The starting design was a 115-residue nanobody (VHH) modelled against an archaeal acyl-CoA-binding protein. It lay across a largely helical face of the target, touching it with all three CDR loops and part of its framework. All structures here were computed, and the effects on binding were likewise estimated by a model, not measured.

Target sequence: MNLSKRFERSSRRVWRLKEKPDDSTLLDLYALYKQATEGDAKSPHPIPDGMVGMAKWRAWRRLRGTSVEEAMVRYCELVDSLMNRSGSPASPS

Starting binder: QVQLQESGGGLVQPGGSLRLSCAASGSDLPIPEMGWYRQPPGKQREWVATILLPGLTFYADSVKGRFAISRDNAKNTVYLQMNDLKPEDTAVYYCNAEHRGRESWGQGTQVTVSS

Backbone model:
Amino acid sequence: MNLSKRFERSSRRVWRLKEKPDDSTLLDLYALYKQATEGDAKSPHPIPDGMVGMAKWRAWRRLRGTSVEEAMVRYCELVDSLMNRSGSPASPS
Amino acid sequence: QVQLQESGGGLVQPGGSLRLSCAASGSDLPIPEMGWYRQPPGKQREWVATILLPGLTFYADSVKGRFAISRDNAKNTVYLQMNDLKPEDTAVYYCNAEHRGRESWGQGTQVTVSS
Repeated sequence: MNLSKRFERSSRRVWRLKEKPDDSTLLDLYALYKQATEGDAKSPHPIPDGMVGMAKWRAWRRLRGTSVEEAMVRYCELVDSLMNRSGSPASPS
Repeated sequence: QVQLQESGGGLVQPGGSLRLSCAASGSDLPIPEMGWYRQPPGKQREWVATILLPGLTFYADSVKGRFAISRDNAKNTVYLQMNDLKPEDTAVYYCNAEHRGRESWGQGTQVTVSS
């Protein structure tokens, strides 16, 4: 399975997790997904969303310089790790 | 292209409750980032609540503890349960989604809190 297809599969599988990941893990998933699909963080959203908007945007901004390919790999590995916690074997790539 | 349709607004007395719904169409998968904004009369649109992925939720300080955002992924619908409503909650409420760098807004639903 090529990386792009693996990434698409992982983005579908995240909605099938049996246990809700903790907030920091969900922020990591968010940030990696944004980096993988949009690249480096740009300007913050024009309508301020307080401390929470800062948290999610900072998480994405910390990934600046991470290639799209590396972000995809890290996203997939994080989803695989979460699927393994639910007792499912990791899918081979 | 994601299309959003809000419903559930209305007139309510202070202390009352309303539940807003936002149905999303145009995507095969749940949308990872959805939220609610509102525009009070004569003011700029302001953020209310966000839901990321299956369960990361955030709230503006002014609504924390009174509002709850949730989602039904099978219906591709996001909800805003609004409790203990106050006159300052009066606004047009807008559903928002961001998907692959594209932002979508609904047309809005009016919420009026008046004694």

Residues are numbered sequentially along each chain, not by an antibody scheme. In the binder's CDR2, Leu53 and Leu56 covered a mostly hydrophobic patch that included target Trp15, Leu26, Leu27 and Leu29. In CDR1, binder Glu33 rested on target Tyr30 and formed a salt bridge with target Lys56. CDR3 met target Lys34, Glu38 and His45, while the framework leaned on target His45, Ile47, Asp49, Val52 and Trp15.

At each step, a script made substitutions in the parent, meaning the best binder so far. They were carried forward only if the variant improved on it.

## Step 1: p.Ile31Val and p.Leu56Gly

Together, p.Ile31Val and p.Leu56Gly were predicted to diminish binding. Binder Leu56 had packed against target Asp23, Leu26 and Leu27, whereas glycine, with no side chain, only grazed Leu26. Binder Leu53 also lost target Leu26 and Leu29. Position 31 stayed at the fringe of target Trp15, so the thinner CDR2 packing seemed the likelier cause, although the two changes were not separated.

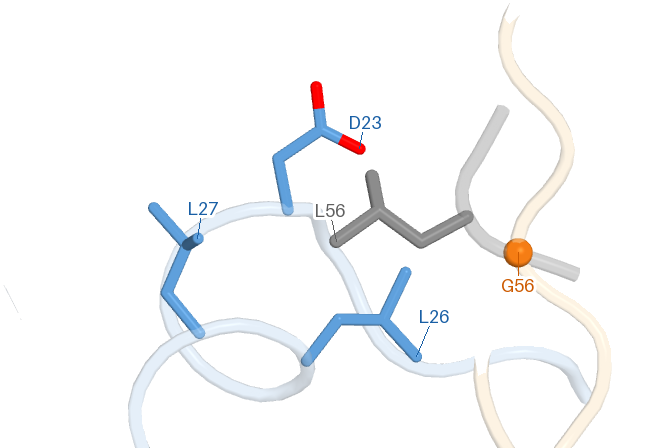
Binder p.Leu56Gly beside target Asp23, Leu26 and Leu27, with the old side chain gray, the new residue orange and target residues blue. Here and below, any dashes link polar atoms that lie close in one sampled model; the description keeps to bonds found in a majority of the models.

## Step 2: p.Leu52Tyr and p.Glu98Tyr

The pair p.Leu52Tyr and p.Glu98Tyr was predicted to be very harmful. In the parent, binder Leu52 lay against target Tyr30 and Lys56, and binder Glu98 formed a salt bridge with target Lys34. The variant could not be placed reliably on the target. Two bulky rings may have crowded these sites, but there were no new contacts to check this against.

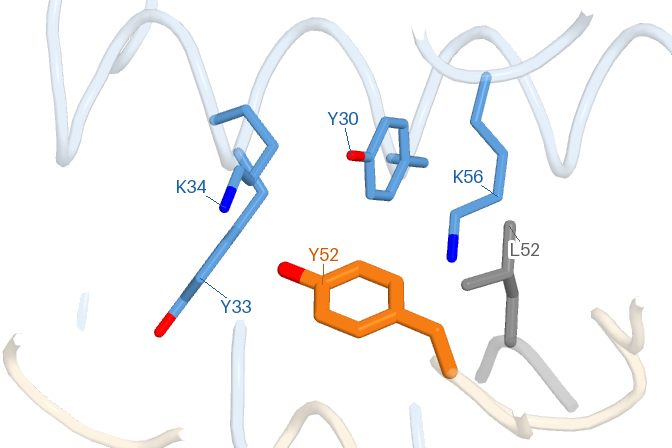
Binder p.Leu52Tyr with target Tyr30, Tyr33, Lys34 and Lys56.

## Step 3: p.Ile31Phe and p.Leu53Tyr

Introducing p.Ile31Phe and p.Leu53Tyr was predicted to be harmless but brought no gain, so the parent stayed. Binder Tyr53 kept leucine's contacts with target Trp15 and Leu29, added Val14 and Tyr30, and hydrogen-bonded to target Tyr75, but gave up target Leu26. That loss, or the cost of burying a hydroxyl, may have offset the gains. Binder Phe31, like isoleucine, only brushed target Trp15.

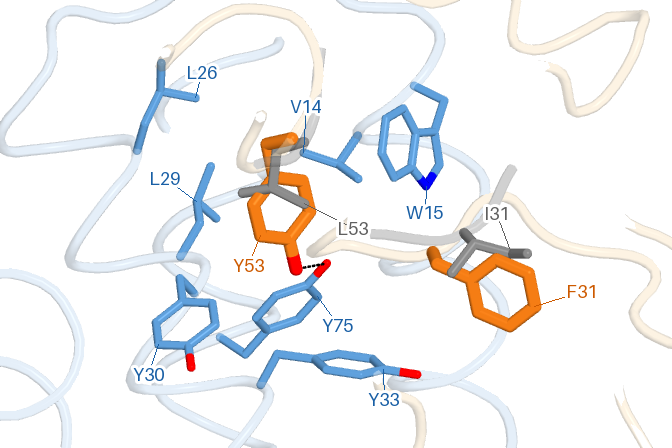
Binder p.Leu53Tyr and p.Ile31Phe with target residues including Trp15, Leu26, Tyr30 and Tyr75.

## Step 4: p.Leu56Lys and p.Arg100Ala

With p.Leu56Lys and p.Arg100Ala, binding was predicted to diminish. Binder Lys56 found no stable partner where leucine had covered target Asp23, Leu26 and Leu27, perhaps because a charge suited the two leucines poorly. The nanobody also sat differently: its residue 100 left the edge of target Tyr33, Thr37 and Glu38 to pack against target Val14 and Leu29, with a backbone hydrogen bond to Tyr75.

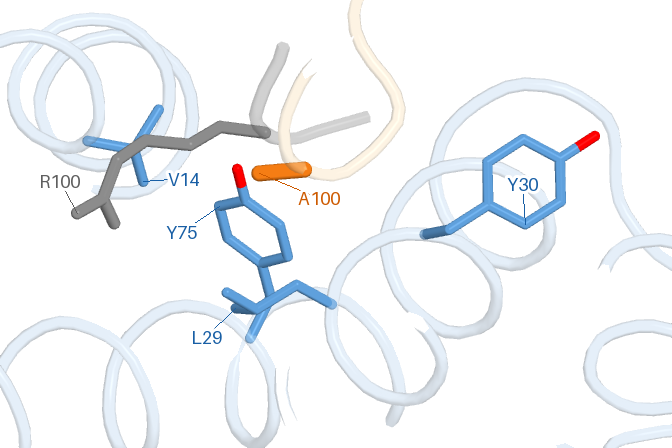
Binder p.Arg100Ala near target Val14, Leu29, Tyr30 and Tyr75, with the old binder superimposed on the new pose.

## Step 5: p.Leu29Val and p.Glu98Gln

The combination of p.Leu29Val and p.Glu98Gln was predicted to boost binding, and it became the parent. Binder Val29 touched target Arg12 just as leucine had. In CDR3, Glu98 had paired with target Lys34 but also sat near the like charge of target Glu38; neutral Gln98 only skimmed target Lys34 and His45.

Binder Glu33 now took up the salt bridge to target Lys34, and binder Arg100 gained a salt bridge to target Glu8 and a hydrogen bond to target Tyr33. Less repulsion and better charge pairing plausibly explained the gain, though neither substitution was tested alone.

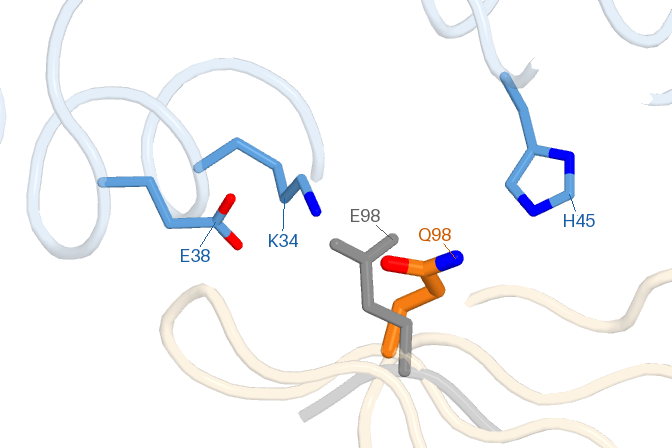
Binder p.Glu98Gln with target Lys34, Glu38 and His45.

## Step 6: p.Pro54Thr and p.Gly55Pro

The adjacent substitutions p.Pro54Thr and p.Gly55Pro were predicted to diminish binding sharply. Binder residue 54 moved from target Trp15 to Val14, and residue 55, formerly at the margin of target Lys20 and Leu26, took over Trp15. Binder Val29, Glu33 and Leu52 lost their packing against target Arg12, Tyr30 and Lys56, respectively. Proline restricts the backbone, so moving it along CDR2 may have reshaped the loop and disturbed the wider fit.

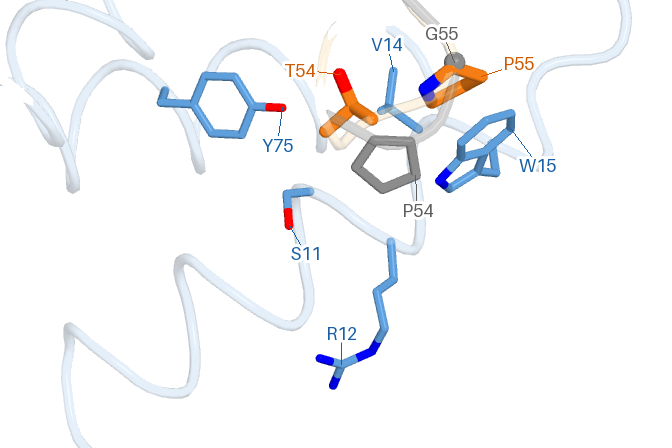
Binder p.Pro54Thr and p.Gly55Pro near target Arg12, Val14 and Trp15, with the old binder superimposed on the new pose.

## Step 7: p.Asp28Trp and p.Glu33Met

A large loss of binding was predicted for p.Asp28Trp with p.Glu33Met. Binder Asp28 had formed a salt bridge with target Arg12, while binder Glu33 had bridged target Lys34 and Lys56 and hydrogen-bonded to Tyr30. No dependable complex emerged for the variant. Uncharged replacements could not make those salt bridges, which probably mattered at such a basic part of the target.

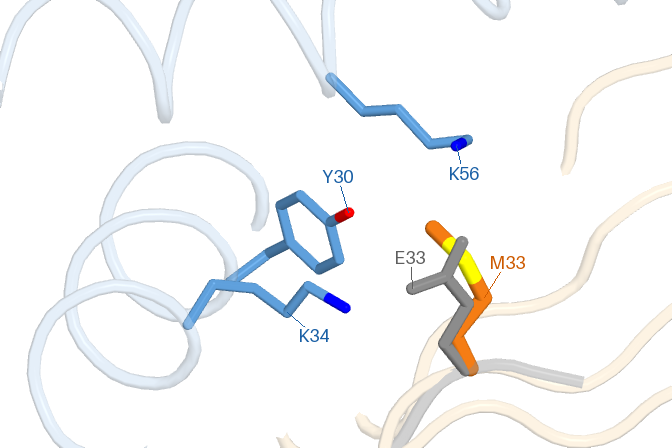
Binder p.Glu33Met near target Tyr30, Lys34 and Lys56, with the variant superimposed on the parent's pose.

## Step 8: p.Asp28Ile and p.Glu103Ser

Pairing p.Asp28Ile with p.Glu103Ser was predicted to be harmful. Binder residue 28 lost its salt bridge to target Arg12, residue 103 lost its hydrogen bond to target His45, and neither found a lasting alternative. The bridge from binder Glu33 to target Lys34 also disappeared. Isoleucine carries no charge and serine has a short reach, so the loss of these polar links was a reasonable explanation.

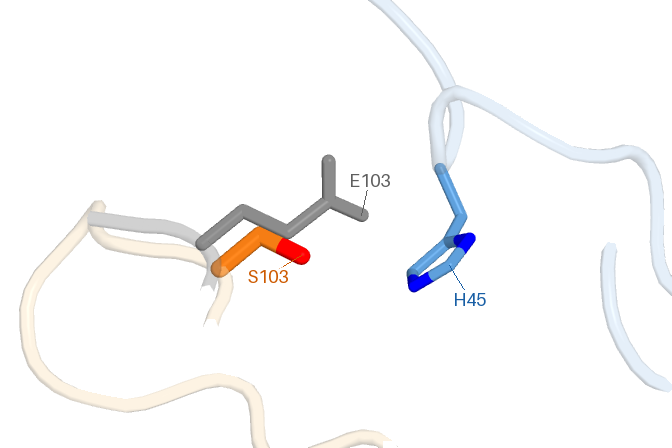
Binder p.Glu103Ser with target His45.

## Step 9: p.Ile31Met and p.Leu56Asn

Binding was predicted to diminish greatly with p.Ile31Met and p.Leu56Asn, and the variant's position on the target was uncertain. Asparagine is close to leucine in size but polar, so at binder position 56 it may have been a poor cover for target Leu26 and Leu27. Binder Ile31 had hardly touched target Trp15, though replacing it could have affected CDR1 itself.

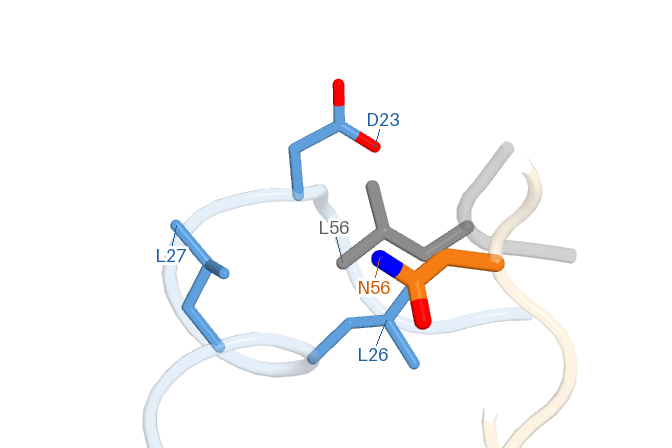
Binder p.Leu56Asn with target Asp23, Leu26 and Leu27.

## Step 10: p.Glu33Arg and p.Leu53Ile

The substitutions p.Glu33Arg and p.Leu53Ile were predicted to be severely harmful, leaving no trustworthy arrangement to inspect. Arginine put a positive charge where binder Glu33 had paired with target Lys34 and Lys56, making repulsion a likely factor. Isoleucine branches closer to the backbone than leucine and may also have fitted target Trp15, Leu26 and Leu29 less well.

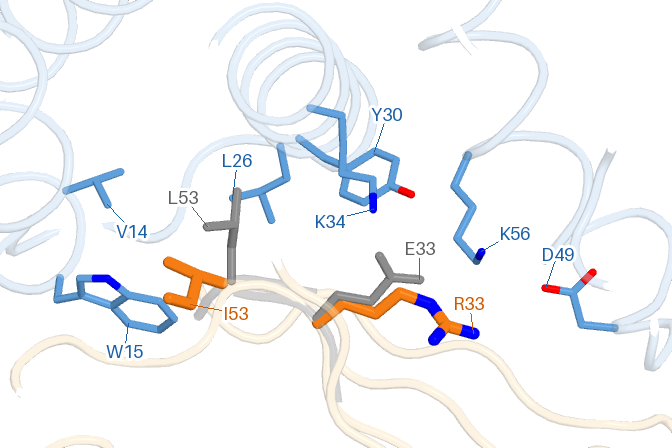
Binder p.Glu33Arg and p.Leu53Ile near target Trp15, Leu26, Lys34 and Lys56, with the variant superimposed on the parent's pose.

## Step 11: p.Gly55Ile and p.Leu56Phe

Combining p.Gly55Ile and p.Leu56Phe was predicted to diminish binding steeply. Binder Gly55 had lain just within reach of target Lys20 and Leu26, next to Leu56 on its hydrophobic patch. Both replacements were nonpolar, yet the model could not settle on a binding mode. The added bulk, or the loss of glycine's backbone freedom, may have been more than this turn could accommodate.

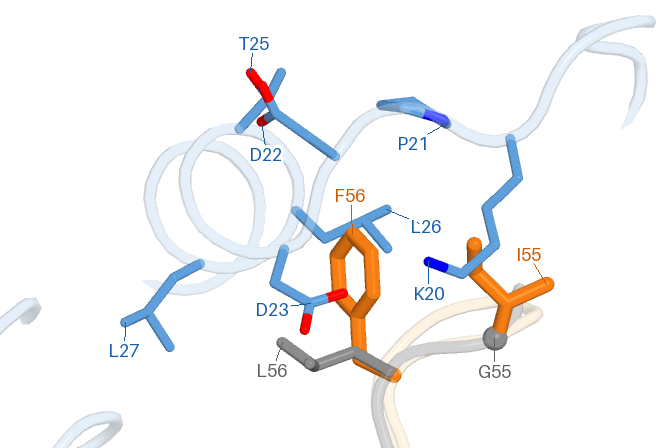
Binder p.Leu56Phe and p.Gly55Ile near target Lys20, Asp23, Leu26 and Leu27, with the variant superimposed on the parent's pose.

## Step 12: p.Pro54Met and p.Phe58His

Together, p.Pro54Met and p.Phe58His were predicted to be helpful, and both passed into the parent. Binder Pro54 had packed only against target Trp15, whereas the longer, flexible methionine also reached target Val14, Pro21 and Leu26.

Binder His58 kept phenylalanine's contact with target Val52 and added packing against target Asp49, with a hydrogen bond to its backbone. Binder Trp47 gained target Gly50 as well. The broader nonpolar coverage, the new polar link or both could have supplied the benefit.

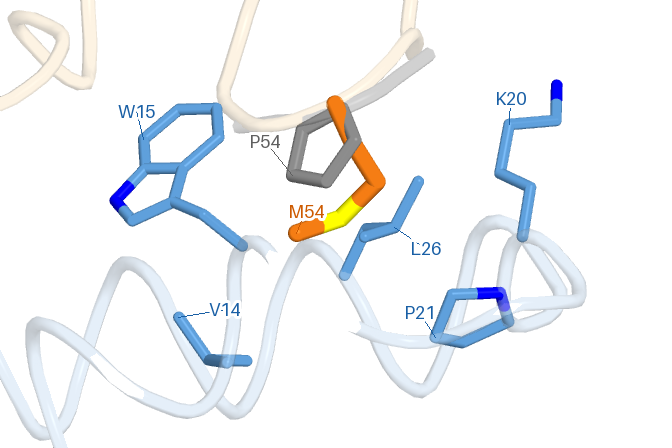
Binder p.Pro54Met with target Val14, Trp15, Lys20, Pro21 and Leu26.

## Step 13: p.Ile31Arg

On its own, p.Ile31Arg was predicted to be very harmful. The contacts did not explain this, since binder Ile31 had only grazed target Trp15 and the variant had no reliable placement. The side chain may have supported CDR1 from within, where a charge would be costly. That would fit the tolerance of nonpolar phenylalanine in step 3.

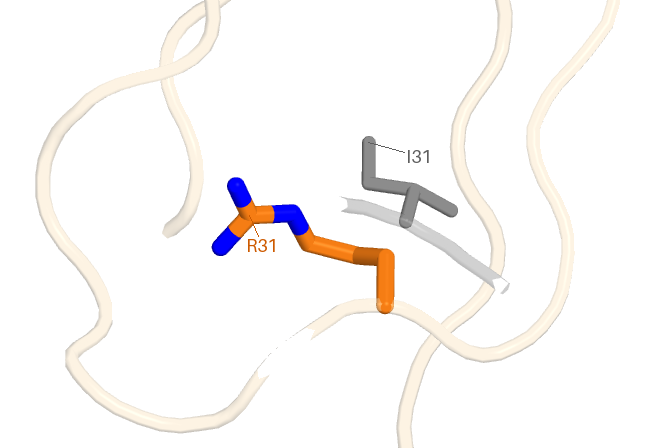
Binder p.Ile31Arg, with no target residue near enough to be drawn.

## Step 14: p.Gly55Ala

The single substitution p.Gly55Ala was predicted to leave binding about the same and was not kept. Binder Ala55 packed against target Lys20, which glycine had only brushed. There was apparently room for a methyl group but little to gain from it. Alanine asks less of a turn than the proline or isoleucine tried earlier.

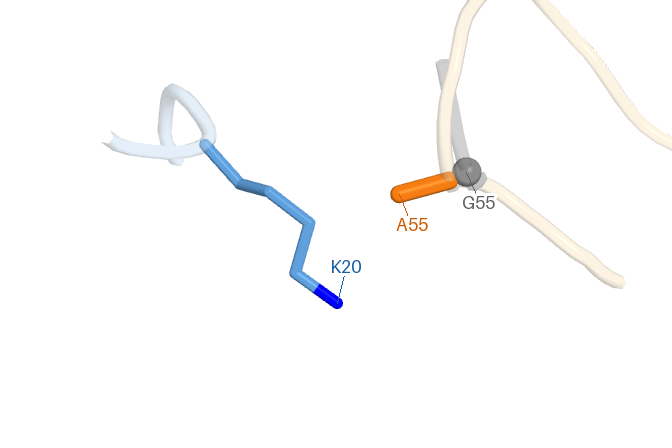
Binder p.Gly55Ala with target Lys20.

## Step 15: p.Thr50Arg and p.Leu53Pro

For p.Thr50Arg with p.Leu53Pro, the prediction was greatly diminished binding, with no well-defined complex. Binder Thr50 had been at the edge of target Lys56, so arginine may have brought like charges together. Proline removed the binder leucine that had covered target Trp15, Leu26 and Leu29, and could also have distorted CDR2.

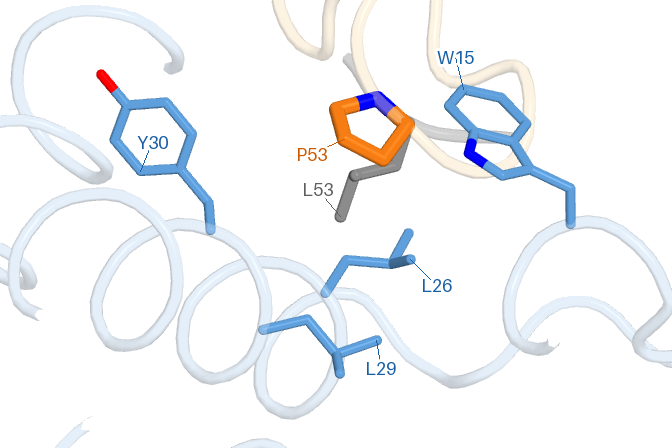
Binder p.Leu53Pro with target Trp15, Leu26, Leu29 and Tyr30.

## Step 16: p.Pro30Ile and p.Gly101Asn

The pair p.Pro30Ile and p.Gly101Asn was predicted to diminish binding, although both residues gained contacts. Binder Ile30 kept target Trp15 and added Ser11, Arg12 and a backbone hydrogen bond to Tyr33. Binder Asn101 kept the backbone bond to target Glu38 and packed against it too.

Elsewhere, some contacts formed, but binder Val29, Pro32 and Leu53 lost target Arg12, Trp15 and Leu26, respectively. This mixed exchange did not clearly explain the result; the original proline and glycine may have helped set their loops' shapes.

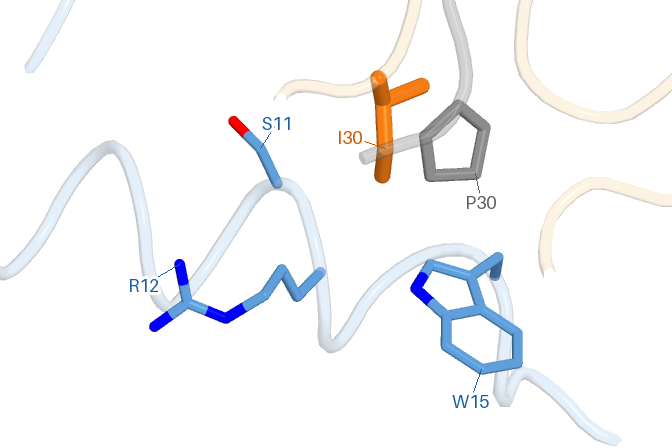
Binder p.Pro30Ile near target Ser11, Arg12 and Trp15, with the old binder superimposed on the new pose.

## Step 17: p.Ile31Leu and p.Met54Tyr

Introducing p.Ile31Leu and p.Met54Tyr was predicted to be highly harmful. Binder Tyr54 lay against target Leu26 and Leu29, abandoning methionine's contacts with target Val14, Trp15 and Pro21, and binder Leu53 lost target Leu26. A rigid ring may have been unable to follow the surface as methionine did. Binder Leu31 made no persistent target contact, but an effect through CDR1 remained possible.

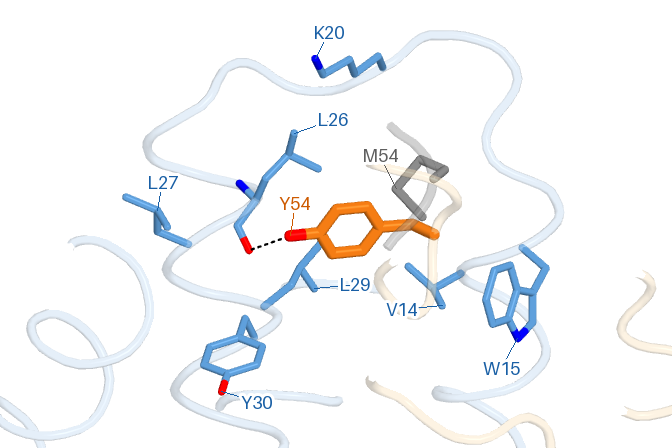
Binder p.Met54Tyr with target residues including Val14, Trp15, Leu26 and Leu29.

## Step 18: p.Leu53Phe

By itself, p.Leu53Phe was predicted to boost binding, and it was kept. Binder Phe53 retained target Trp15, Leu26 and Leu29 and extended to Val14 and Tyr30, although binder Pro32 lost target Trp15 and binder Trp47 lost target Gly50. The ring probably filled the hydrophobic site more completely. Unlike the tyrosine of step 3, which came with a second substitution, it held on to target Leu26 and had no hydroxyl to bury.

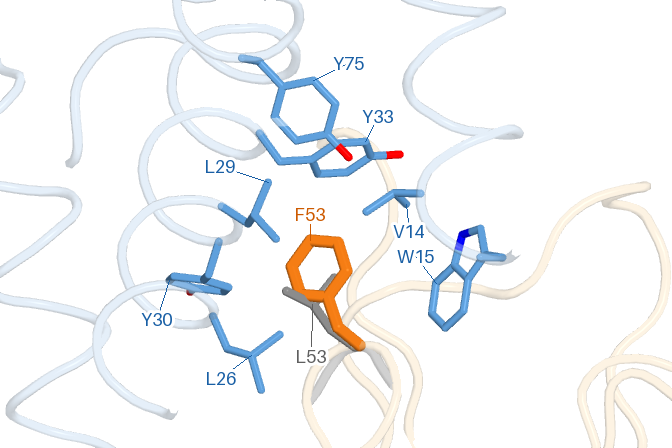
Binder p.Leu53Phe with target residues including Val14, Trp15, Leu26, Leu29 and Tyr30.

## The resulting design

The best design came from step 18 and was predicted to bind far better than the start. It carried p.Leu29Val, p.Leu53Phe, p.Pro54Met, p.Phe58His and p.Glu98Gln, and its interface was modelled with confidence.

Final binder: QVQLQESGGGLVQPGGSLRLSCAASGSDVPIPEMGWYRQPPGKQREWVATILFMGLTHYADSVKGRFAISRDNAKNTVYLQMNDLKPEDTAVYYCNAQHRGRESWGQGTQVTVSS

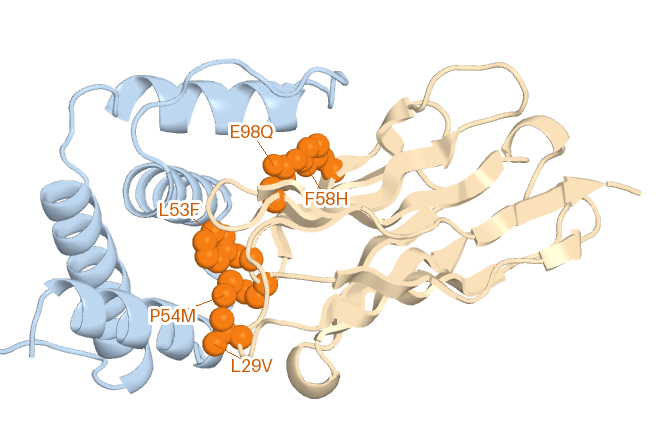
The whole final complex, with the target pale blue, the binder pale orange and side chains that differ from the start as orange spheres.

Against this target, the predictions favored a hydrophobic CDR2 over the patch around target Val14, Trp15, Leu26 and Leu29: phenylalanine at binder position 53, flexible methionine at 54 and leucine at 56. Around that core they favored complementary charges, with binder Glu33 meeting target Lys34 and Lys56, binder Asp28 meeting target Arg12, and binder Arg100 meeting target Glu8. The preferred binder also had neutral Gln98, His58 against target Val52, and Glu103 bonded to target His45. Of the retained substitutions, only p.Leu53Phe was tested alone.

The predictions argued directly against arginine at binder position 31. From paired substitutions, they also disfavored removing the binder's acids at 28 and 33, replacing Leu56 with a tiny, polar or bulkier residue, putting tyrosine at 52 or 54, and introducing proline at 53 or 55, the latter being best kept small.